# Fitting a nanobody to the ribonuclease P protein

The surface this nanobody covers on its target, the ribonuclease P protein component from Thermodesulfobacteriaceae, runs from a charged helix, past a polar loop and a hydrophobic patch, to a strand near the C-terminus.

Target sequence: MSSLKKEGLSSKERLTLNKDFKRVFKEGKKIWVGRHLLIIYCPNQLGLRRLGLVVSGKIGKAVERNKVKRLLRELFRKNKELFPEGVDLIMIPHPNLKNLSYGELLELVRKNLSSGRNRNLNAEKTFA

Starting nanobody: QVQLVESGGGLVQAGGSLRLSCAASGSVSSKHTMGWYRQAPGKQRELVAAIYSDGGTNYADSVKGRFTISRDNAKNTVYLQMNSLKPGDTAVYYCNLTEGKGFTVLSYWGQGTQVTVSS

Co-folded model of the target and the binder:
Amino acid sequence: MSSLKKEGLSSKERLTLNKDFKRVFKEGKKIWVGRHLLIIYCPNQLGLRRLGLVVSGKIGKAVERNKVKRLLRELFRKNKELFPEGVDLIMIPHPNLKNLSYGELLELVRKNLSSGRNRNLNAEKTFA
Amino acid sequence: QVQLVESGGGLVQAGGSLRLSCAASGSVSSKHTMGWYRQAPGKQRELVAAIYSDGGTNYADSVKGRFTISRDNAKNTVYLQMNSLKPGDTAVYYCNLTEGKGFTVLSYWGQGTQVTVSS
């Protein structure tokens, strides 16, 4: 299939079940992107990155909330390599995120986050 | 840091059962996931089952209803009860422990235990 699916956000890449949100909130590691975005992530053992969004009414009206959702989905879709593989991610925007362009959001993310990594330990003994 | 020791593999007839164990030792975070993977000759390693620190589980479709993952947190040990075994379950089974540290996912692997299912 086309390269568009590689940048897509398929149903398998979406965090949808309440139990999975609860697990990530309870056990996930919190990563702050300046004053604009909280990312909570938790390994899932599924080999996929899955994205959930929590966009509160404090963001604003439906138009503003949908803009923010679109920005965060685009960030994830186009920059999957910024996030470790095999994680569930919840993104929780601060209301001020609605004032950012995609380019500004990406700059903030790159400035405030190291790229996520996966490290296999003991693998050298097992795989060598 | 973390070391994983699998046990319980072996040779079993189709339709039989085995119970795998994986003991984790060392500096294990209280918030980690554990899982079992398997690799048959010439195939890619695949997830079999995962268990999270809150007790939630996930299973590969090919083992649902037949395999059960469980955990004893006091012993830092995970188990895989394998029932109704099929020749297609033949593989080396690897224990995995995965935890987050910063924005890095750390995965620890055991040495593996052979499971062979004869027809």
């Amino acid at each position: 299939m086309s390269s568009l699916k590689k940048e897509g956000l398929s149903s398998k890449e979406r965090l949808t079940l309440n139990k999975d949100f609860k697990r990530v909130f309870k056990e996930g590691k919190k990563i702050w992107v300046g004053r604009h975005l909280l990312i909570i992530y938790c390994p899932n053992q599924l080999g996929l990155r899955r994205l959930g969004l929590v966009v509160s009414g404090k963001i604003g009206k439906a138009v503003e909330r949908n803009k923010v959702k679109r920005l965060l989905r685009e960030l994830f879709r186009k920059n999957k390599e910024l996030f470790p593989e095999g994680v569930d991610l919840i993104m929780i925007p601060h209301p001020n995120l609605k004032n950012l362009s995609y380019g500004e959001l990406l700059e903030l993310v790159r400035k405030n986050l190291s790229s996520g990594r996966n490290r296999n330990l003991n693998a050298e003994k097992t795989f060598a | 840091q973390v070391q994983l020791v699998e046990s319980g593999g072996g040779l079993v007839q189709a339709g039989g059962s085995l119970r795998l164990s994986c003991a984790a030792s060392g500096s294990v975070s209280s918030k980690h996931t554990m899982g079992w993977y398997r690799q048959a000759p010439g195939k890619q390693r695949e997830l079999v089952a995962a268990i999270y620190s809150d007790g939630g589980t996930n299973y590969a479709d090919s083992v649902k209803g037949r395999f059960t993952i469980s955990r004893d947190n006091a012993k830092n040990t995970v188990y895989l009860q394998m029932n109704s075994l099929k020749p297609g379950d033949t593989a080396v089974y690897y224990c995995n422990l995965t935890e987050g540290k910063g924005f890095t996912v750390l995965s620890y692997w055991g040495q593996g235990t052979q499971v062979t299912v004869s027809s």

All structures and outcomes here are computed, and none has been checked by experiment. Numbering is sequential along each chain and follows no antibody scheme. Each trial alters the parent sequence, the best design so far. Substituted residues belong to the binder, and the residues they touch belong to the target.

## Trial 1: Met34Phe+Glu99Gln

Met34 in CDR1 only grazes target Gln45, as Glu99 in CDR3 does Pro43. What follows from Met34Phe+Glu99Gln?

Prediction: Modelled binding is stronger, and both substitutions enter the parent sequence. Phe34 still just brushes Gln45 and Gln99 has no steady partner, so the contacts leave the gain unexplained.

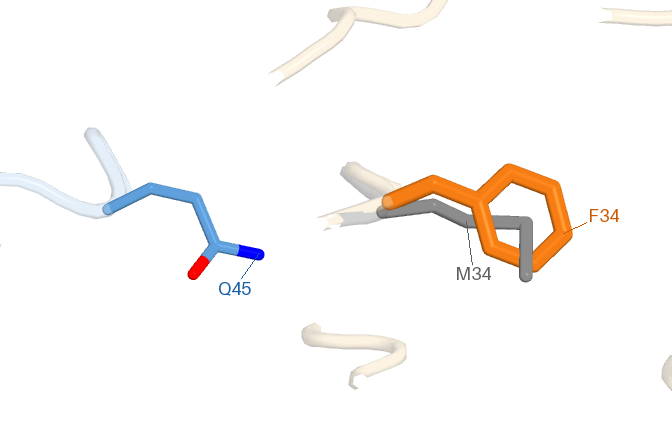
Met34Phe near Gln45, with the old side chain gray, the new one orange and target residues blue. In every panel, a dashed line is a polar contact in that particular model; only those that persist from model to model count as bonds in the text.

## Trial 2: Thr98Ala

Thr98 in CDR3 rests against target Pro43. What happens when Thr98Ala trims it?

Prediction: Predicted binding strengthens, and Ala98 is carried forward. It still meets Pro43, although binder Ser107 stops packing against target Asn120. A small nonpolar group may suit the proline ring better than a branched, polar one.

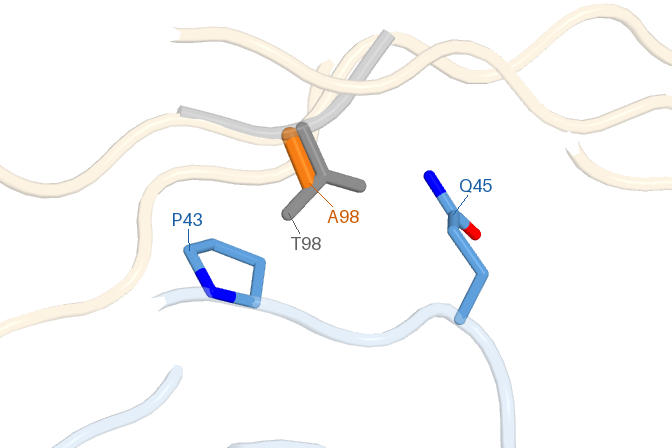
Thr98Ala beside target Pro43 and Gln45.

## Trial 3: Phe34Tyr+Gly35Arg+Asp54Leu

Phe34 and Gly35 in CDR1 scarcely reach target Gln45. Asp54 in CDR2 touches Arg23 and makes a backbone hydrogen bond to the similarly charged Glu27. How does Phe34Tyr+Gly35Arg+Asp54Leu fare?

Prediction: Computed binding is far weaker, and the nanobody cannot be placed reliably. Arginine may not fit where glycine sat, but no substitution is tested alone.

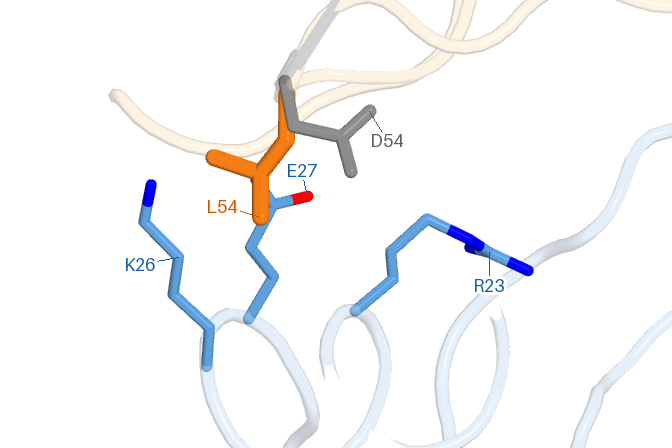
Asp54Leu, overlaid on the earlier pose, with target Arg23, Lys26 and Glu27.

## Trial 4: Asp54Glu+Asn96Ser

Asp54 lies by target Arg23 and Glu27, while Asn96 in CDR3 hydrogen-bonds to Gln45. Does Asp54Glu+Asn96Ser make a difference?

Prediction: Binding is predicted to be much weaker. Both positions keep their contacts, and the like charges remain close, so no clear cause emerges.

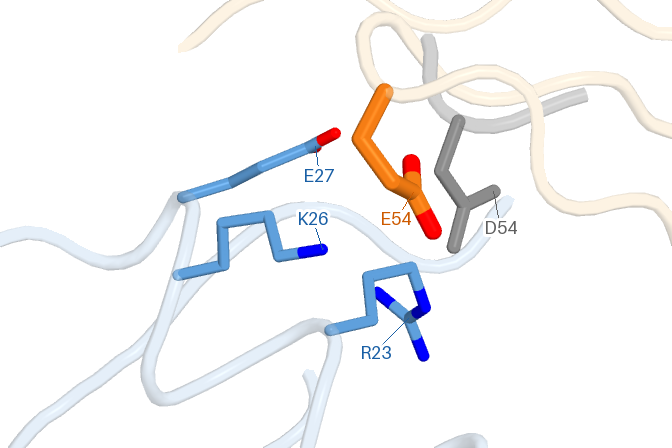
Asp54Glu with target Arg23, Lys26 and Glu27.

## Trial 5: Gly100Met+Leu106His

In CDR3, Gly100 skims target Lys29, Tyr41 and Pro43, and Leu106 leans on Arg119 and Leu121. What does Gly100Met+Leu106His do?

Prediction: Modelled binding weakens sharply. Met100 packs against all three neighbours, but His106 has no stable contact. The pose shifts, and binder Ala98, Gly102 and Phe103 each lose an interaction. Added bulk or the missing hydrophobic leucine may unseat the loop.

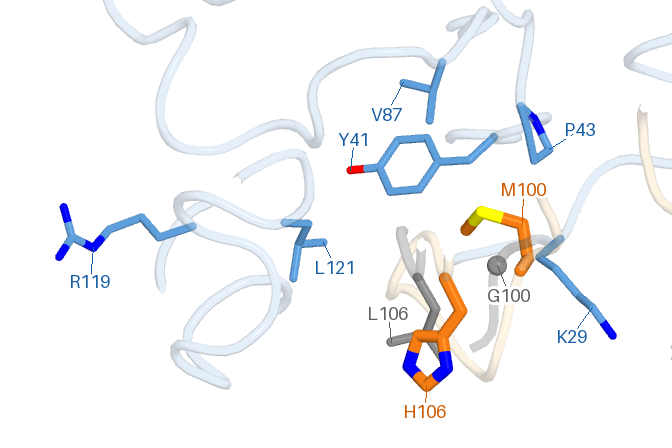
Gly100Met+Leu106His with target Lys29, Tyr41, Pro43, Arg119 and Leu121.

## Trial 6: Phe34Trp+Gln99Glu+Gly100Val

Phe34 lightly touches target Gln45, Gln99 grazes Pro43, and Gly100 skims Lys29, Tyr41 and Pro43. Where does Phe34Trp+Gln99Glu+Gly100Val lead?

Prediction: Expected binding is far weaker. Val100 packs against those three, but binder Phe103 and Thr104 lose backbone hydrogen bonds to target Arg117 and Tyr41, respectively. Filling position 100 may again distort CDR3.

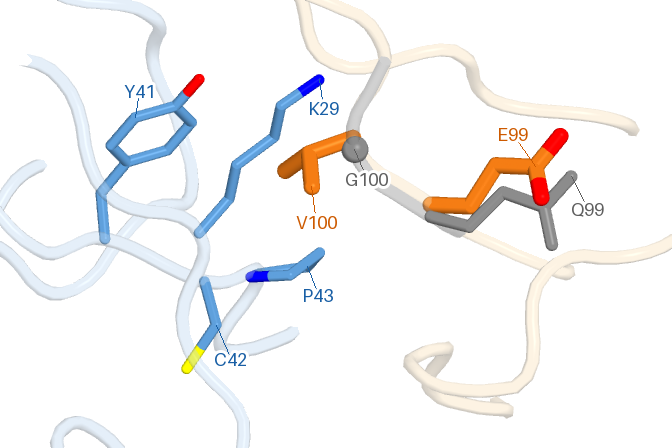
Gln99Glu+Gly100Val near target Lys29, Tyr41 and Pro43.

## Trial 7: Tyr52Phe+Gly102Gln+Phe103Leu

Tyr52 in CDR2 touches target Arg23 and hydrogen-bonds to the Asn44 backbone. In CDR3, Gly102 bonds to Tyr41, and Phe103 nestles among Ile31, Tyr41, Phe83, Pro84, Leu113 and Gly116. What comes of Tyr52Phe+Gly102Gln+Phe103Leu?

Prediction: Predicted binding is much weaker, with no trustworthy arrangement of the complex. Leucine might underfill the hydrophobic patch, though either companion substitution could contribute.

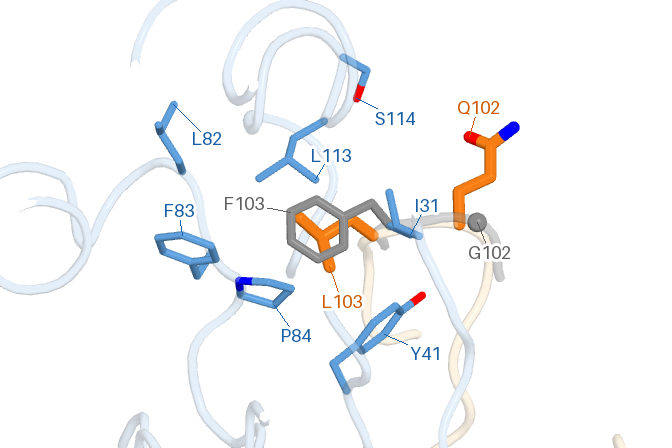
Gly102Gln+Phe103Leu with target Ile31, Tyr41, Phe83 and Leu113.

## Trial 8: Ala98Arg

Ala98 sets its methyl group against target Pro43. How does the interface respond to Ala98Arg?

Prediction: Computed binding weakens greatly. Arg98 touches Gln45 and hydrogen-bonds to the backbones of Asn44, Glu85 and Gly86, but the nanobody moves, breaking hydrogen bonds made by its Thr33, Tyr52 and Phe103. The site probably lacks room for arginine.

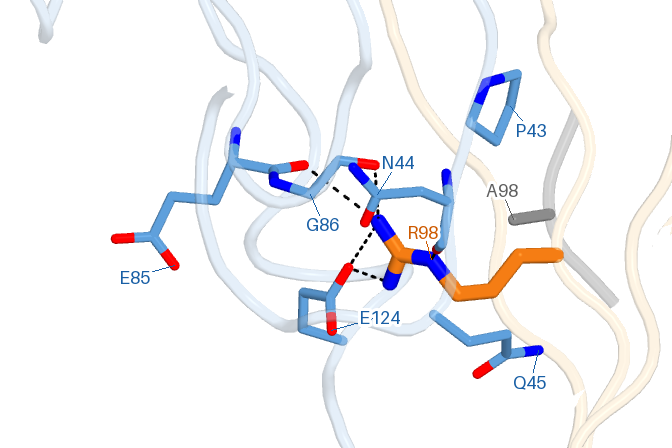
Ala98Arg among target Pro43, Asn44, Gln45, Glu85 and Gly86.

## Trial 9: Ser107Leu

Ser107 in CDR3 pairs backbone to backbone with target Arg119 and Leu121. What is the effect of Ser107Leu?

Prediction: Binding is modelled as weaker. Leu107 keeps the pairing and adds packing against Asn120, so the contacts do not account for the decline.

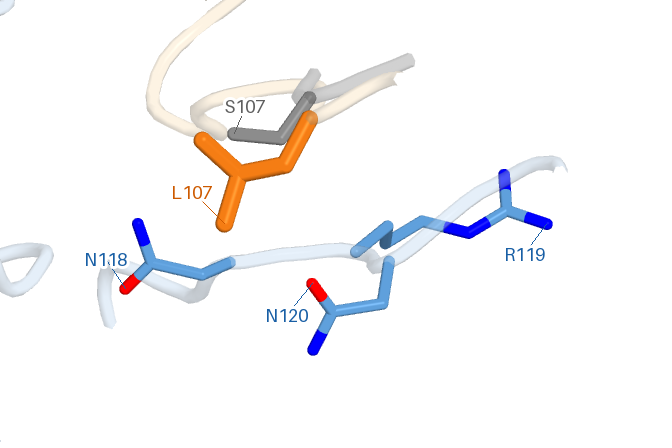
Ser107Leu beside target Asn118, Arg119 and Asn120.

## Trial 10: Gly35His+Tyr108Ile

Gly35 hardly meets target Gln45, while Tyr108 in CDR3 lies against Leu121. What does Gly35His+Tyr108Ile bring?

Prediction: Expected binding is much weaker, and the nanobody's placement is uncertain. Crowding at 35 and loss of the ring at 108 are both plausible causes.

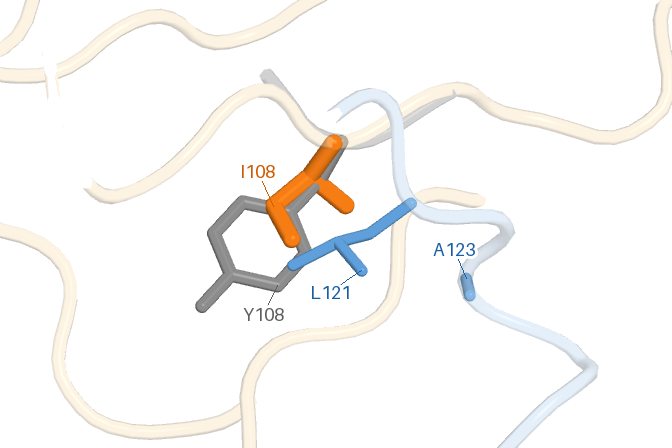
Tyr108Ile, overlaid on the earlier pose, with target Leu121 and Ala123.

## Trial 11: Lys31Arg+Phe103Leu

Lys31 in CDR1 touches target Glu27, and Phe103 occupies the hydrophobic patch. How does Lys31Arg+Phe103Leu compare?

Prediction: Modelled binding is far weaker, without a dependable pose. Phe103Leu is shared with trial 7, which suggests, without proving, that the patch needs a large ring.

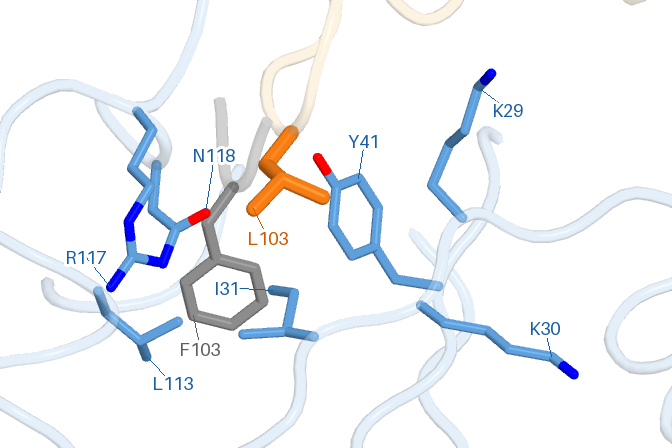
Phe103Leu with target Ile31, Tyr41, Leu113 and Arg117.

## Trial 12: Gly102Leu+Tyr108His

The Gly102 backbone hydrogen-bonds to target Tyr41, and Tyr108 covers Leu121. What results from Gly102Leu+Tyr108His?

Prediction: Predicted binding becomes much weaker, and no convincing complex emerges. Glycine may permit a turn that leucine resists, or histidine may be too polar for Leu121.

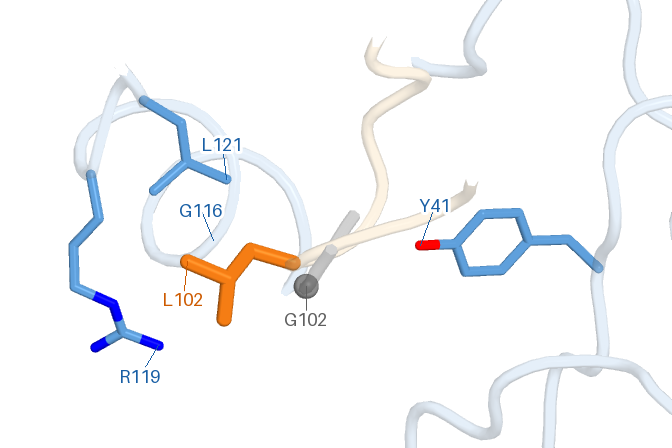
Gly102Leu with target Tyr41, Gly116, Arg119 and Leu121.

## Trial 13: Lys31Tyr+Tyr52Thr

Lys31 meets target Glu27, while Tyr52 spans Arg23 and Asn44. Does Lys31Tyr+Tyr52Thr matter?

Prediction: Computed binding is about the same, so the parent sequence stays. Tyr31 still touches Glu27, and Thr52 keeps Arg23 but releases Asn44. Both positions seem tolerant, unless opposing effects cancel.

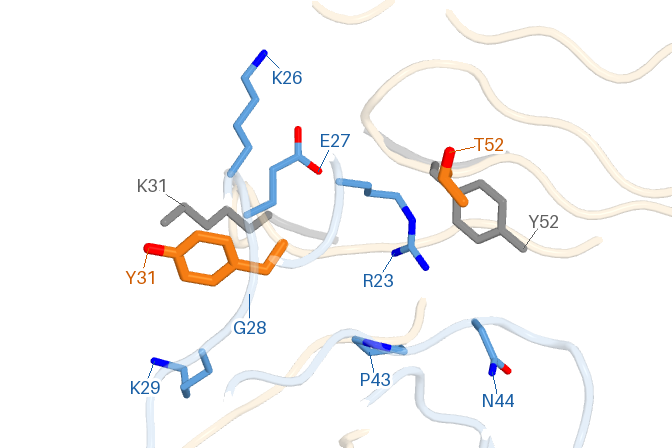
Lys31Tyr+Tyr52Thr near target Arg23, Glu27 and Asn44.

## Trial 14: Tyr52His+Asp54Tyr+Phe103Trp

Tyr52 bonds to target Asn44, Asp54 sits by Arg23 and the acidic Glu27, and Phe103 lies in the hydrophobic patch. What happens with Tyr52His+Asp54Tyr+Phe103Trp?

Prediction: Binding is predicted to be stronger, and all three join the parent sequence. Trp103 keeps the old contacts, reaches Ile39 and Leu89, and hydrogen-bonds to the Leu82 and Ser114 backbones. Tyr54 rests on Lys26 and Glu27. His52 touches Arg23 and Asn44 without the former hydrogen bond, and binder Thr33 loses its side-chain bond to Gln45. Fuller packing and relief of charge repulsion may both help, but their shares cannot be separated.

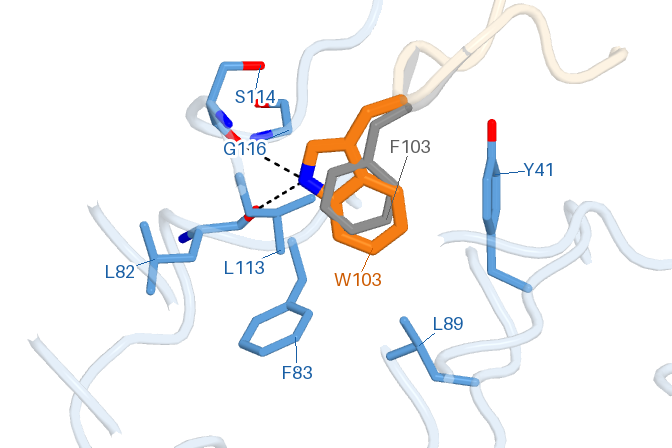
Phe103Trp among target Tyr41, Leu82, Phe83, Leu89 and Ser114.

## Trial 15: Gly102Val+Ser107Thr

Through their backbones, Gly102 holds target Tyr41 and Ser107 holds Arg119 and Leu121. How does Gly102Val+Ser107Thr turn out?

Prediction: Modelled binding weakens. Thr107 stays paired, while Val102 loses its bond to Tyr41, which now bonds to binder Lys101 and Trp103. This rearrangement hints that the turn prefers glycine.

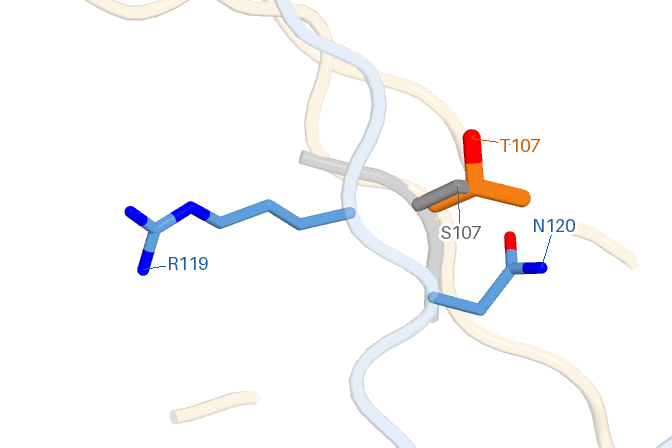
Ser107Thr beside target Arg119 and Asn120.

## Trial 16: Thr33Ala+Tyr108Met

Thr33 in CDR1 packs against target Pro43 and Gln45, and Tyr108 against Leu121. What does Thr33Ala+Tyr108Met change?

Prediction: Expected binding is weaker. Ala33 keeps Pro43 and a backbone bond to Gln45 but no longer packs against the glutamine. Met108 retains Leu121, while binder Trp109 parts from target Phe127. Thinner packing at either site may be responsible.

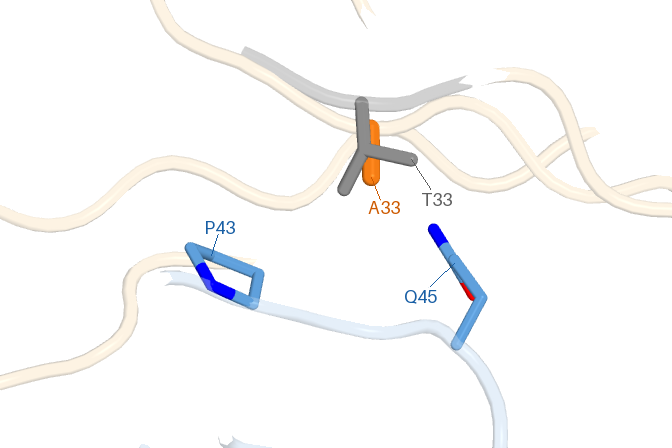
Thr33Ala beside target Pro43 and Gln45.

## Trial 17: His52Glu+Asn58Leu+Thr104Gln

In CDR2, His52 touches target Arg23 and Asn44, and Asn58 brushes Leu46. Thr104 in CDR3 rests on Arg117 and Arg119. What follows from His52Glu+Asn58Leu+Thr104Gln?

Prediction: Computed binding is far weaker, although Glu52 forms a salt bridge with Arg23 and Leu58 packs against Leu46. Gln104 leaves both arginines, binder Trp103 loses its backbone bond to Arg117, and binder Ala98 and Leu106 lose packing. Loosening CDR3 probably outweighs the additions.

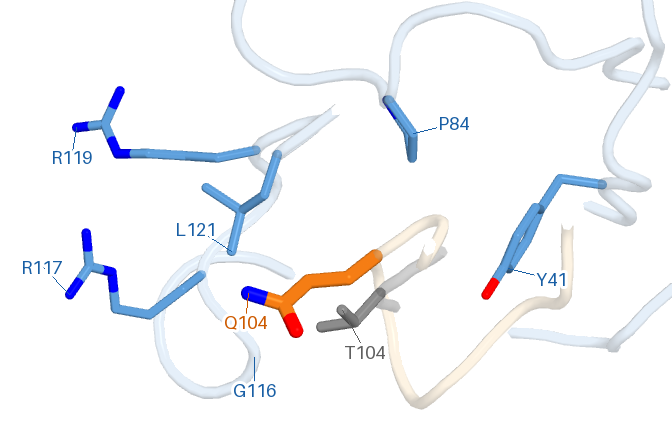
Thr104Gln with target Tyr41, Arg117 and Arg119.

## Trial 18: Asn96Phe+Lys101Tyr+Tyr108Asp

Within CDR3, Asn96 bonds to target Gln45, Lys101 grazes Lys29 and Tyr41, and Tyr108 covers Leu121. How does Asn96Phe+Lys101Tyr+Tyr108Asp fare?

Prediction: Predicted binding is much weaker, and the pose is unresolved. Phenylalanine cannot supply asparagine's hydrogen bond and aspartate is a poor partner for leucine, either of which could matter.

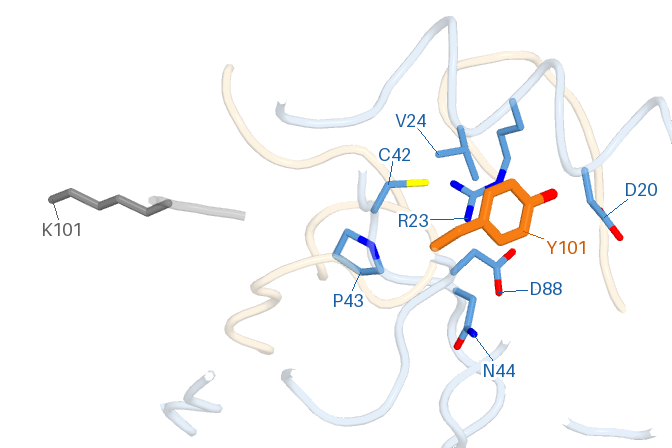
Lys101Tyr, overlaid on the earlier pose, with target Arg23, Val24, Pro43 and Asn44.

## What the predictions favor

The best design comes from trial 14 and carries Met34Phe+Tyr52His+Asp54Tyr+Thr98Ala+Glu99Gln+Phe103Trp. Its predicted binding is far stronger than the starting nanobody's, and its interface is modelled with confidence.

Final sequence: QVQLVESGGGLVQAGGSLRLSCAASGSVSSKHTFGWYRQAPGKQRELVAAIHSYGGTNYADSVKGRFTISRDNAKNTVYLQMNSLKPGDTAVYYCNLAQGKGWTVLSYWGQGTQVTVSS

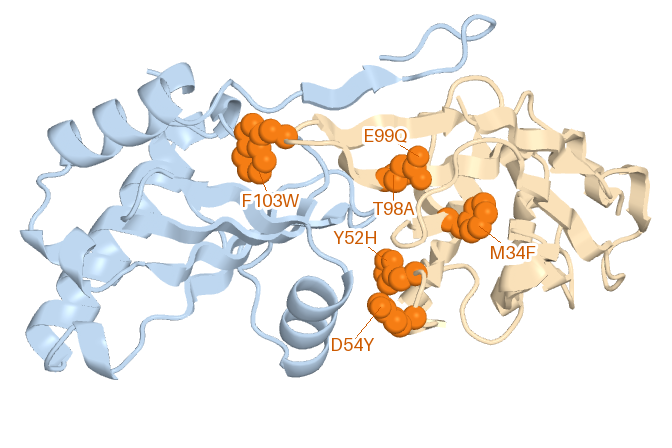
The final complex, with the target pale blue, the binder pale orange and side chains that differ from the start as orange spheres.

The predictions favor an interface carried by CDR3, with binder residues 103, 105 and 107 pairing like a β-strand with target Arg117, Arg119 and Leu121. A large aromatic at binder position 103, tryptophan in the best design, fills the hydrophobic patch, while binder Thr104, Leu106 and Tyr108 cover the strand's side chains. Single substitutions support a small alanine at 98 and serine over leucine at 107.

Combined substitutions suggest, less firmly, keeping binder Thr33 and Asn96 around target Gln45 and placing an uncharged aromatic at 54 beside target Glu27. Binder positions 31 and 52 appear more forgiving. The changes to avoid are bulk at binder glycines 35, 100 and 102, leucine at 103, loss of tyrosine at 108, and new contacts that come at the expense of CDR3's backbone pairing.